# Nanobody design against a Hirschia response regulator receiver protein

Target, response regulator receiver protein from Hirschia (possibly one domain): MVIDNAQKSRARNPSILVVDDHANISKLVEAYIIKAGLSHIRIQHADCLEIACLKIESDTPDLILLDNLLPPHFDFRQSIKELDGAFSGPIILFSSEIPINIGEEDADQRLAAIISKDDISSKNFIETIQQQISI

Starting nanobody, numbered sequentially rather than by an antibody scheme: QVQLVESGGGLVQAGGSLRLSCTASGYSISNDLLAWYRQAPGKERELVAAISDKGRTYYADSVKGRFTISRDNTKNTVSLQMDSLKPEDTAVYYCNADHDDPETGRYYNFWGQGTQVTVSS

Co-folded model of the target and the binder:
Amino acid sequence: MVIDNAQKSRARNPSILVVDDHANISKLVEAYIIKAGLSHIRIQHADCLEIACLKIESDTPDLILLDNLLPPHFDFRQSIKELDGAFSGPIILFSSEIPINIGEEDADQRLAAIISKDDISSKNFIETIQQQISI
Amino acid sequence: QVQLVESGGGLVQAGGSLRLSCTASGYSISNDLLAWYRQAPGKERELVAAISDKGRTYYADSVKGRFTISRDNTKNTVSLQMDSLKPEDTAVYYCNADHDDPETGRYYNFWGQGTQVTVSS
């Protein structure tokens, strides 16, 4: 991965926080963002909600990509409950396992979008990211 | 060259104390989220404690009240004071830094090599 010096000149580069217990997911997200010509977007990672909350406090991201299965939680709705009050920006469910009953609970309304991890290489992934981050 | 180097591990009897230290070289930790993780044989690495650049802390339930994380930005160190140690605390402890690099505008995640803590009955 190559660090782009052009990013040093931008005072307000947007950021994405990837919350996933598998660290390679954030590296893949970063790779596809760079490939799409969006290397100014900063990618952070948190392997659990506790780290995510500390990072939100330190440097509030413009977008969160949230995994569905984030131990000890077996469902993104429990993770949303813990994030609520710490982060008011857009949250995208970014998971290989999308719950069947999406739309049936209050927590589901917190989601700005749902993206399968299988679609990370698609134009839909990049377009969805761009819709949530102005510029 | 960026390095995180842990020290202070060793063998201690249950109920005893140890203080782990992690010193960063090659950069300043002032903007970092700093953490201690541990990994026991056959288990997944788990977060033990974290401290933000603003000094806010987190502790795992299993260590809350017994462990204290602290940072000293002038010495470029993060420390973990471990009191009332239990055999269940036996693990390799790793220092972790999530570094915000102002020159590149990017975040980097650095790991130390680990230091063994063994708590005997």
């Amino acid at each position: 991965m190559v660090i782009d010096n052009a990013q040093k000149s931008r005072a307000r580069n947007p950021s994405i926080l990837v919350v996933d217990d598998h660290a390679n997911i954030s590296k893949l997200v970063e790779a596809y963002i760079i490939k799409a010509g969006l290397s100014h977007i900063r990618i952070q990672h948190a392997d659990c909600l506790e780290i995510a909350c500390l990072k939100i406090e330190s440097d509030t991201p413009d977008l969160i990509l949230l995994d569905n299965l984030l131990p000890p939680h077996f469902d993104f709705r429990q993770s949303i409950k813990e994030l609520d009050g710490a982060f008011s920006g857009p949250i995208i469910l970014f998971s290989s396992e999308i719950p069947i009953n999406i739309g049936e609970e209050d927590a589901d309304q917190r989601l700005a979008a749902i993206i399968s991890k299988d679609d990370i290489s698609s134009k839909n992934f990049i377009e969805t990211i761009q819709q949530q981050i102005s510029i | 060259q960026v390095q995180l180097v842990e020290s202070g591990g060793g063998l201690v009897q249950a109920g005893g104390s140890l203080r782990l230290s992690c010193t960063a070289s090659g950069y300043s930790i002032s903007n970092d989220l700093l953490a201690w993780y541990r990994q026991a044989p056959g288990k997944e690495r788990e977060l033990v404690a974290a401290i933000s650049d603003k000094g806010r802390t987190y502790y795992a339930d299993s260590v809350k009240g017994r462990f204290t994380i602290s940072r000293d930005n002038t010495k470029n160190t993060v420390s973990l004071q471990m009191d009332s140690l239990k055999p269940e605390d036996t693990a390799v402890y790793y220092c972790n830094a999530d570094h915000d690099d102002p020159e590149t505008g990017r975040y980097y995640n650095f790991w130390g090599q680990g230091t063994q803590v063994t708590v005997s009955s």

All structures and binding effects below are computed predictions, plausible but unmeasured.

1. Y107P replaces a binder CDR3 tyrosine that hydrogen-bonds to target R42 and D59 and rests against R42 and Q44. The mutation severely compromises predicted affinity, so the starting design remains the current lead. P107 touches only target I43, and binder L33 picks up target I51. Losing the aromatic ring and constraining the backbone probably both contribute.

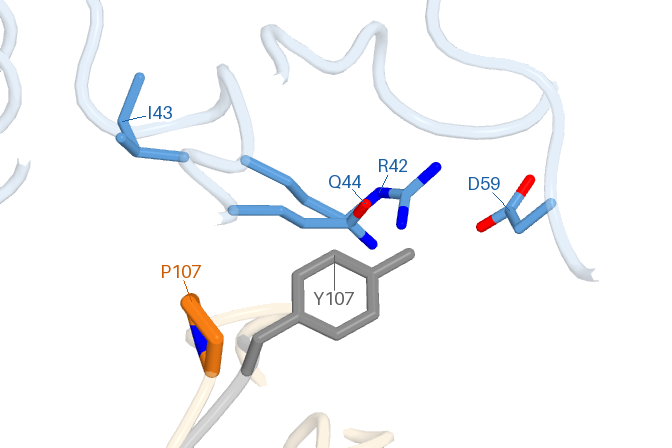
Y107P, with the old side chain in gray, the new one in orange, and target R42, I43, Q44 and D59 in blue. Here and below, any dashes link polar atoms that lie close in one sampled model; only those that persist from model to model count as bonds in the text.

2. K54R alters a binder CDR2 lysine that only grazes target E57 and S58. Computationally, this variant binds comparably to the current lead, and it is not kept. R54 lies against target S58 and hydrogen-bonds to its backbone, contacts that seem to bring little net benefit.

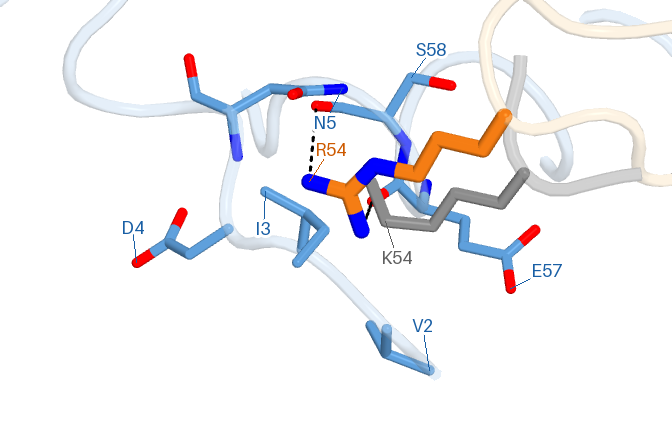
K54R beside target E57, S58 and the stretch from V2 to N5.

3. D98E lengthens a binder CDR3 aspartate that sits against target K55 in a salt bridge. The D98E form is predicted to perform far worse than the current lead. No reliable bound arrangement emerges, so there are no new contacts to interpret. Since the charge is unchanged, the extra methylene may be hard to accommodate.

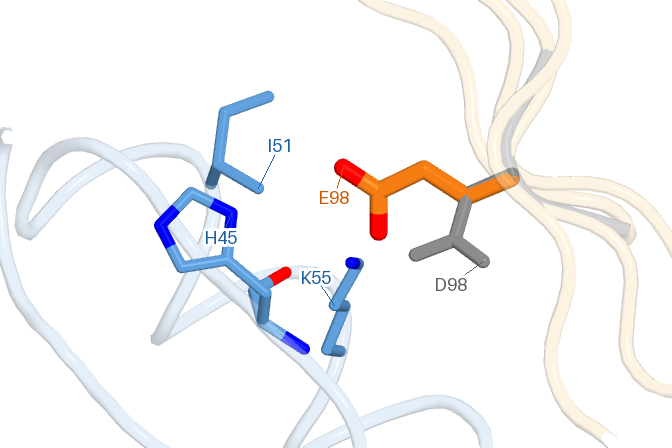
D98E superimposed on the earlier design's pose, with target H45, I51 and K55.

4. L33W enlarges a binder CDR1 leucine that contacts target L54. The mutation sharply lowers modelled affinity. W33 reaches target L54 and K55, but the binder shifts, breaking the hydrogen bonds from its Y37 to target D47 and from its D53 to target S58. The indole is probably too bulky, and the packing gained elsewhere does not compensate.

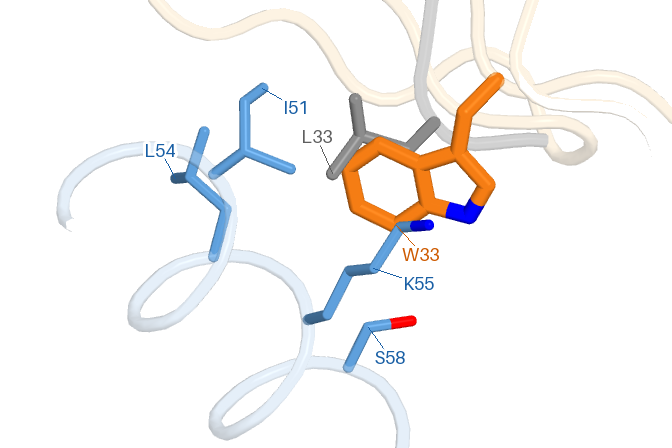
L33W among target I51, L54, K55 and S58.

5. D98N turns the binder aspartate paired with target K55 into a neutral amide of similar size. In the calculations, this variant binds more favorably than the current lead and replaces it. N98 still rests on target K55, without the salt bridge. The binder settles differently: its L33, K54 and D100 gain contact with target I51, S58 and Q44, respectively, while its Y107 leaves target R42. Binder D100 also escapes the nearby negative charge of target D59. Broader packing and less repulsion plausibly outweigh the lost ion pair.

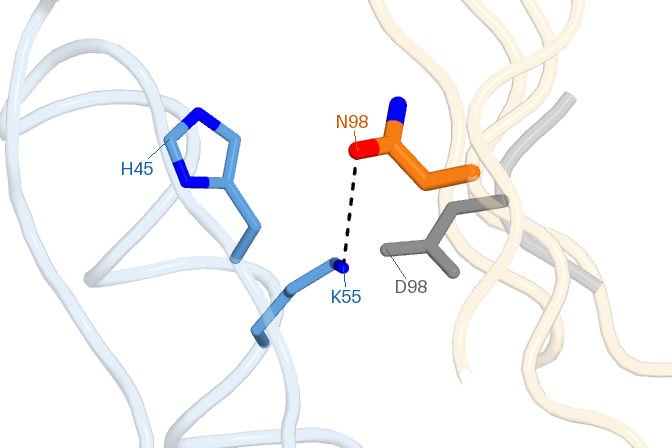
D98N next to target H45 and K55.

6. R56H/R106K changes two binder arginines. R56, in CDR2, lies along target L54 and E57 and pairs with the latter's charge. R106, in CDR3, lies across target E30 and I34, forms a salt bridge with E30 and hydrogen-bonds to the backbone of S39 and I41. This form is expected to perform much worse than the current lead. H56 has only a hydrogen bond to target E57, K106 keeps only the salt bridge, and the binder moves. Both positions lose contacts, so neither can be blamed alone.

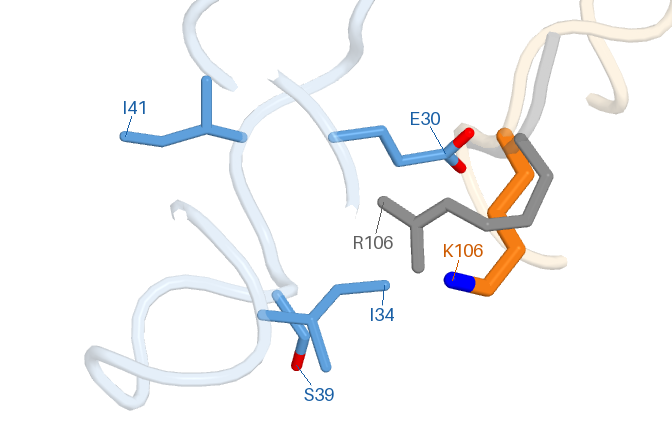
The R106K mutation with target E30, I34, S39 and I41.

7. R106H changes only the binder arginine that spans target E30, I34, S39 and I41. The mutation compromises predicted affinity. H106 hydrogen-bonds to target E30 but makes none of the other contacts, and binder D100 comes away from target Q44. Histidine, shorter and mostly neutral, probably cannot both pair with the acid and reach the target backbone.

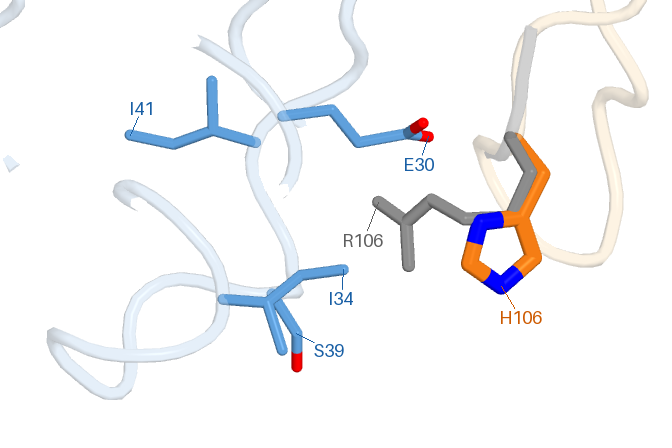
R106H facing target E30, I34, S39 and I41.

8. P102H replaces a binder CDR3 proline that has no consistent contact with the target. Computationally, the binder carrying it binds about as well as the current lead, which stays unchanged. H102 finds no lasting partner either, which likely explains the neutral result.

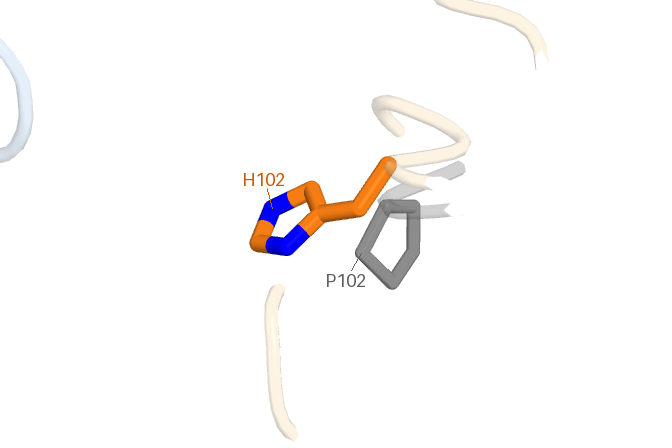
P102H, with no target residue near enough to be drawn.

9. S52Y puts an aromatic ring in place of a binder CDR2 serine that brushes target S58. The S52Y form performs far worse than the current lead in the prediction. It cannot be placed on the target with confidence, so contacts offer no explanation, though the site may lack room for tyrosine.

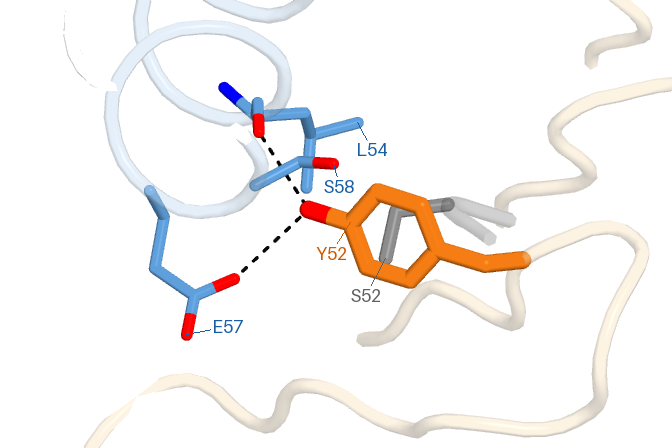
S52Y near target L54, E57 and S58.

10. R106M substitutes a flexible, uncharged side chain for the binder arginine that engages target E30, I34 and the backbone of S39 and I41. The mutation weakens computed affinity. M106 merely leans on target E30. Together with variant 7, this suggests that the site favors arginine's combination of reach, charge and hydrogen-bond donors.

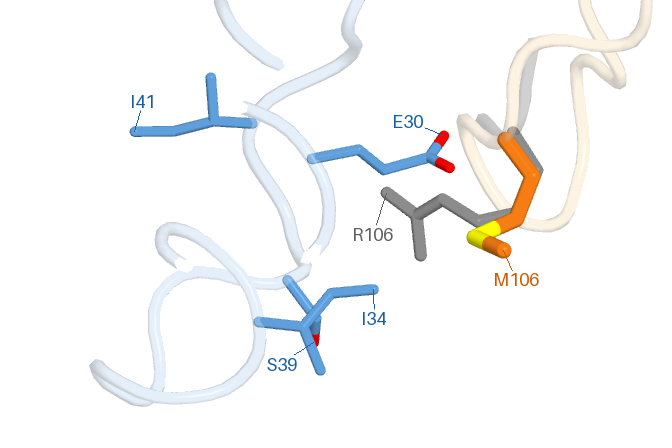
R106M alongside target E30, I34, S39 and I41.

11. P102H/Y107F revisits the binder's non-contacting proline and removes the hydroxyl from its Y107, which now rests on target H45 and hydrogen-bonds through its own backbone to target K27 and E30. As modelled, this variant binds more favorably than the current lead, and both mutations are carried forward with D98N. F107 keeps the backbone bonds and nestles among target S26, K27, E30, I43 and H45, while H102 hydrogen-bonds to target R42. Without a hydroxyl to satisfy, the ring may bury more easily between helix and strand. P102H alone is neutral in variant 8, which points to Y107F, although the histidine may help in combination.

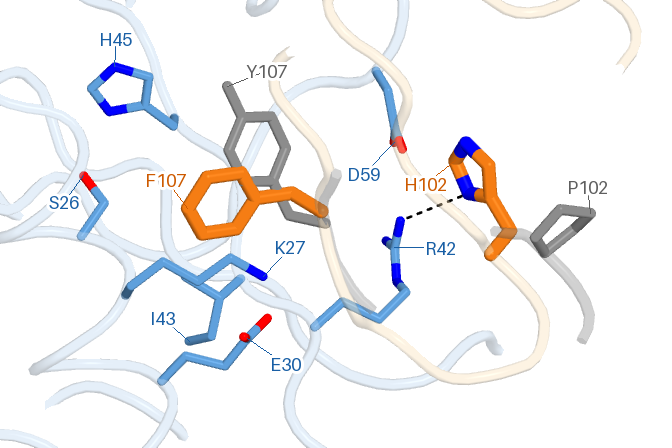
P102H/Y107F with target S26, K27, E30, R42, I43 and H45.

12. A35V/S52R enlarges two small binder residues: A35 in CDR1, which just reaches target I51, and S52, which skims target S58. This form is predicted to fare far worse than the current lead. No dependable binding geometry is found. Crowding at position 52 would agree with variant 9, but the valine's share is unknown.

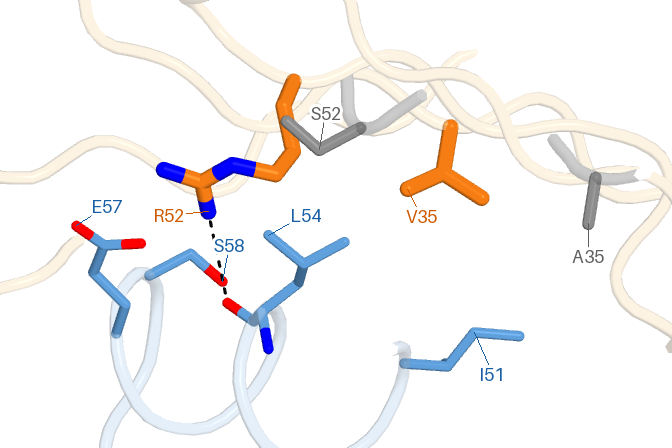
A35V/S52R near target I51, L54, E57 and S58.

13. F107D swaps the binder ring lodged among target S26, K27, E30, I43 and H45 for a small acid. The mutation greatly reduces predicted affinity. D107 instead contacts target Q44, hydrogen-bonds to the H45 backbone and forms a salt bridge with K55. Binder D100 trades target K55 for R42 and ends up near the like-charged D59, and binder G105 loses its backbone-to-backbone hydrogen bond with target I43. The new polar contacts apparently cannot replace a ring that holds CDR3 in position.

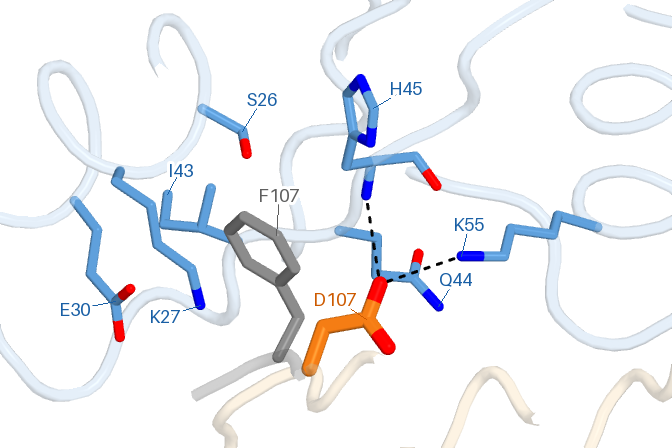
F107D amid target S26, K27, E30, I43, Q44, H45 and K55.

14. K54W/R56K changes binder K54, which rests on target S58, and binder R56, which covers target L54 and pairs with E57. Computationally, this variant binds much less favorably than the current lead. W54 lies against target E57, and K56 retains the arginine's contacts. The binder shifts, however: its D100 leaves target Q44 and K55 and approaches D59, and its G105 loses the bond to target I43. The cost may therefore arise in CDR3, with either mutation a possible trigger.

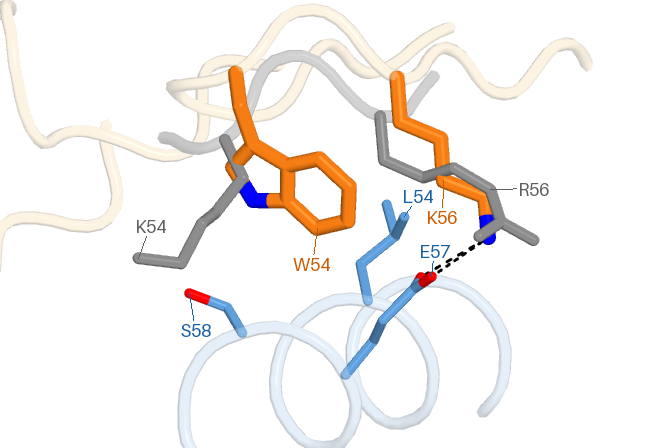
K54W/R56K opposite target L54, E57 and S58.

15. D100F/F107Y replaces the binder aspartate that touches target Q44 and forms a salt bridge with K55, and restores the hydroxyl on the ring seated among target S26, K27, E30, I43 and H45. The modelled form performs far worse than the current lead. F100 meets target R42, while Y107 returns to its starting partners, target R42, Q44 and D59. The binder moves and its G105 bond to target I43 breaks. Both the lost salt bridge and the vacated ring site could be responsible.

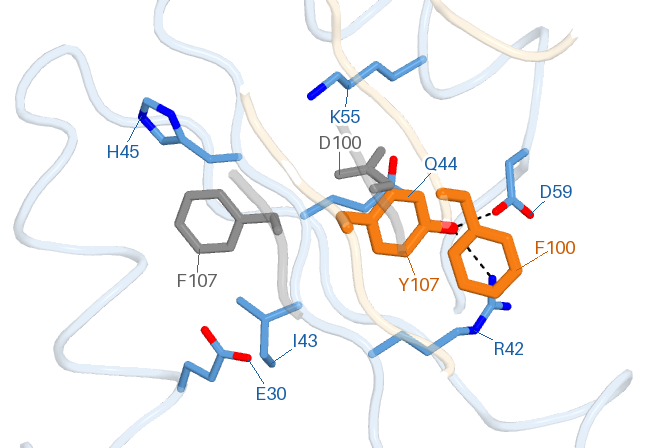
D100F/F107Y with target E30, R42, I43, Q44, H45, K55 and D59.

16. K54S/R56V shortens and neutralizes the binder lysine on target S58 and the binder arginine on target L54 and E57. The mutations severely compromise expected affinity. S54 hydrogen-bonds to target E57 and V56 still touches target L54, but the salt bridge to E57 is gone. Binder D100 and G105 lose the same contacts as in variant 14, suggesting that this CDR2 pair helps keep CDR3 aligned. Their separate effects are unresolved.

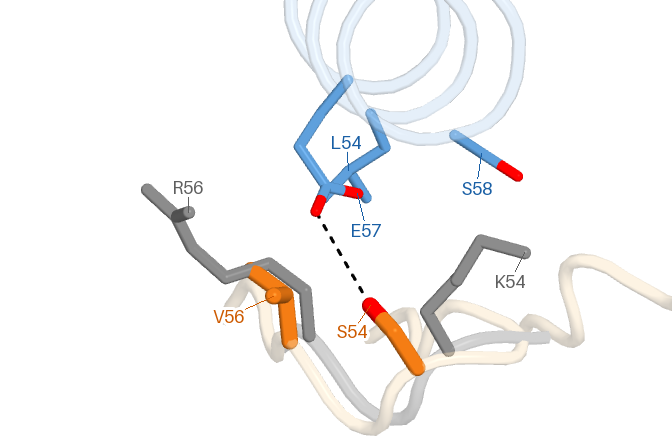
K54S/R56V beside target L54, E57 and S58.

17. N109I replaces a binder CDR3 asparagine that only lightly contacts target A23 and H45. The binder carrying it is computed to bind more favorably than the current lead, and becomes the new lead. I109 sits against target H45, and binder N98 gains hydrogen bonds to target K55 and the H45 backbone. The branched hydrophobic side chain probably covers the histidine better and steadies the neighboring part of CDR3.

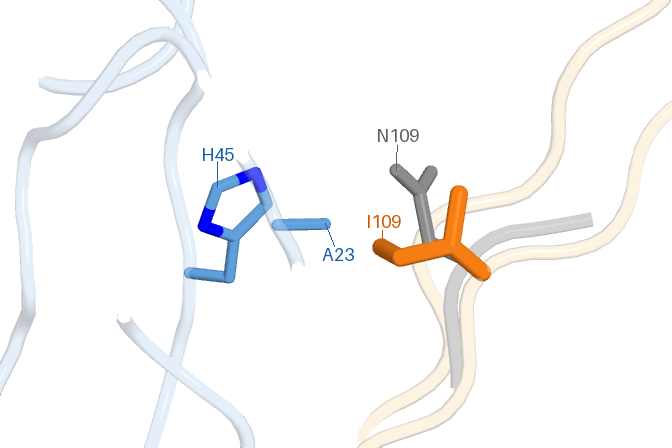
N109I next to target A23 and H45.

18. D100Q/R106Y replaces binder D100, which hydrogen-bonds to target Q44 and pairs with K55, and binder R106, which holds target E30, I34, S39 and I41. This form is predicted to perform far worse than the current lead. It yields no trustworthy complex to inspect. Each mutation removes a charge used in a salt bridge, so either or both could account for the decline.

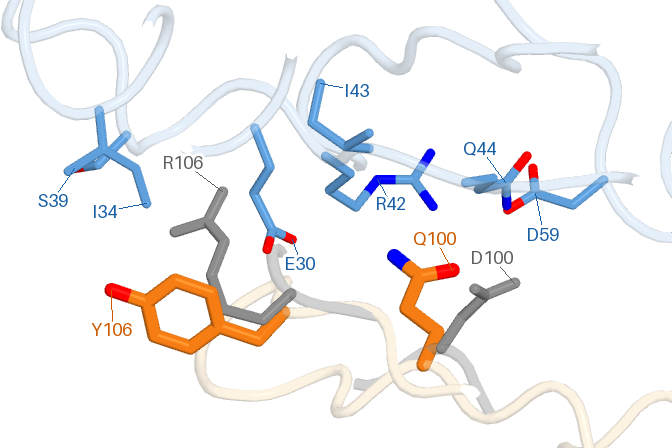
D100Q/R106Y superimposed on the earlier design's pose, with target E30, I34, S39, R42, Q44 and D59.

The best design overall is variant 17, carrying D98N/P102H/Y107F/N109I. It is predicted to bind far better than the starting nanobody, and its interface is modelled with confidence.

Final sequence: QVQLVESGGGLVQAGGSLRLSCTASGYSISNDLLAWYRQAPGKERELVAAISDKGRTYYADSVKGRFTISRDNTKNTVSLQMDSLKPEDTAVYYCNANHDDHETGRFYIFWGQGTQVTVSS

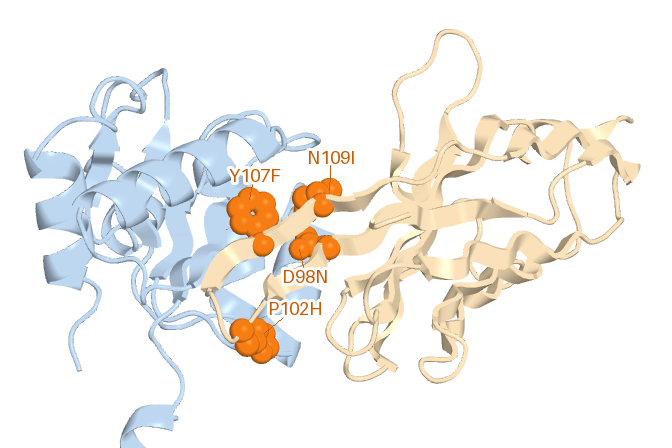
The final complex, with the target in pale blue, the binder in pale orange and the side chains that differ from the start as orange spheres.

The predictions favor a binder whose CDR3 grips both the target helix around E30 and the strand from I43 to H45. That calls for phenylalanine at binder position 107 between the two, a hydrophobic isoleucine at 109 against target H45, and the G105 backbone paired with target I43. Around these, they favor arginine at 106 for target E30 and the backbone of S39 and I41, and a compact, neutral asparagine at 98 for target K55 and H45. Aspartate at 100 appears useful when it engages target Q44 and K55 and stays clear of D59, though it is never changed alone.

Along the target helix from E50 to S58, the favored design keeps leucine at binder position 33 on target I51 and L54, a small residue at 52, lysine or arginine at 54, and arginine at 56 for target E57. Binder Y37, L47, D53 and Y58 contact target D47, I51, S58 and E50, respectively, but their preferences are untested. The predictions argue against bulky side chains at 33 or 52, glutamate at 98, proline or aspartate at 107, replacing R106, and changes that gain a local contact while pulling CDR3 out of place.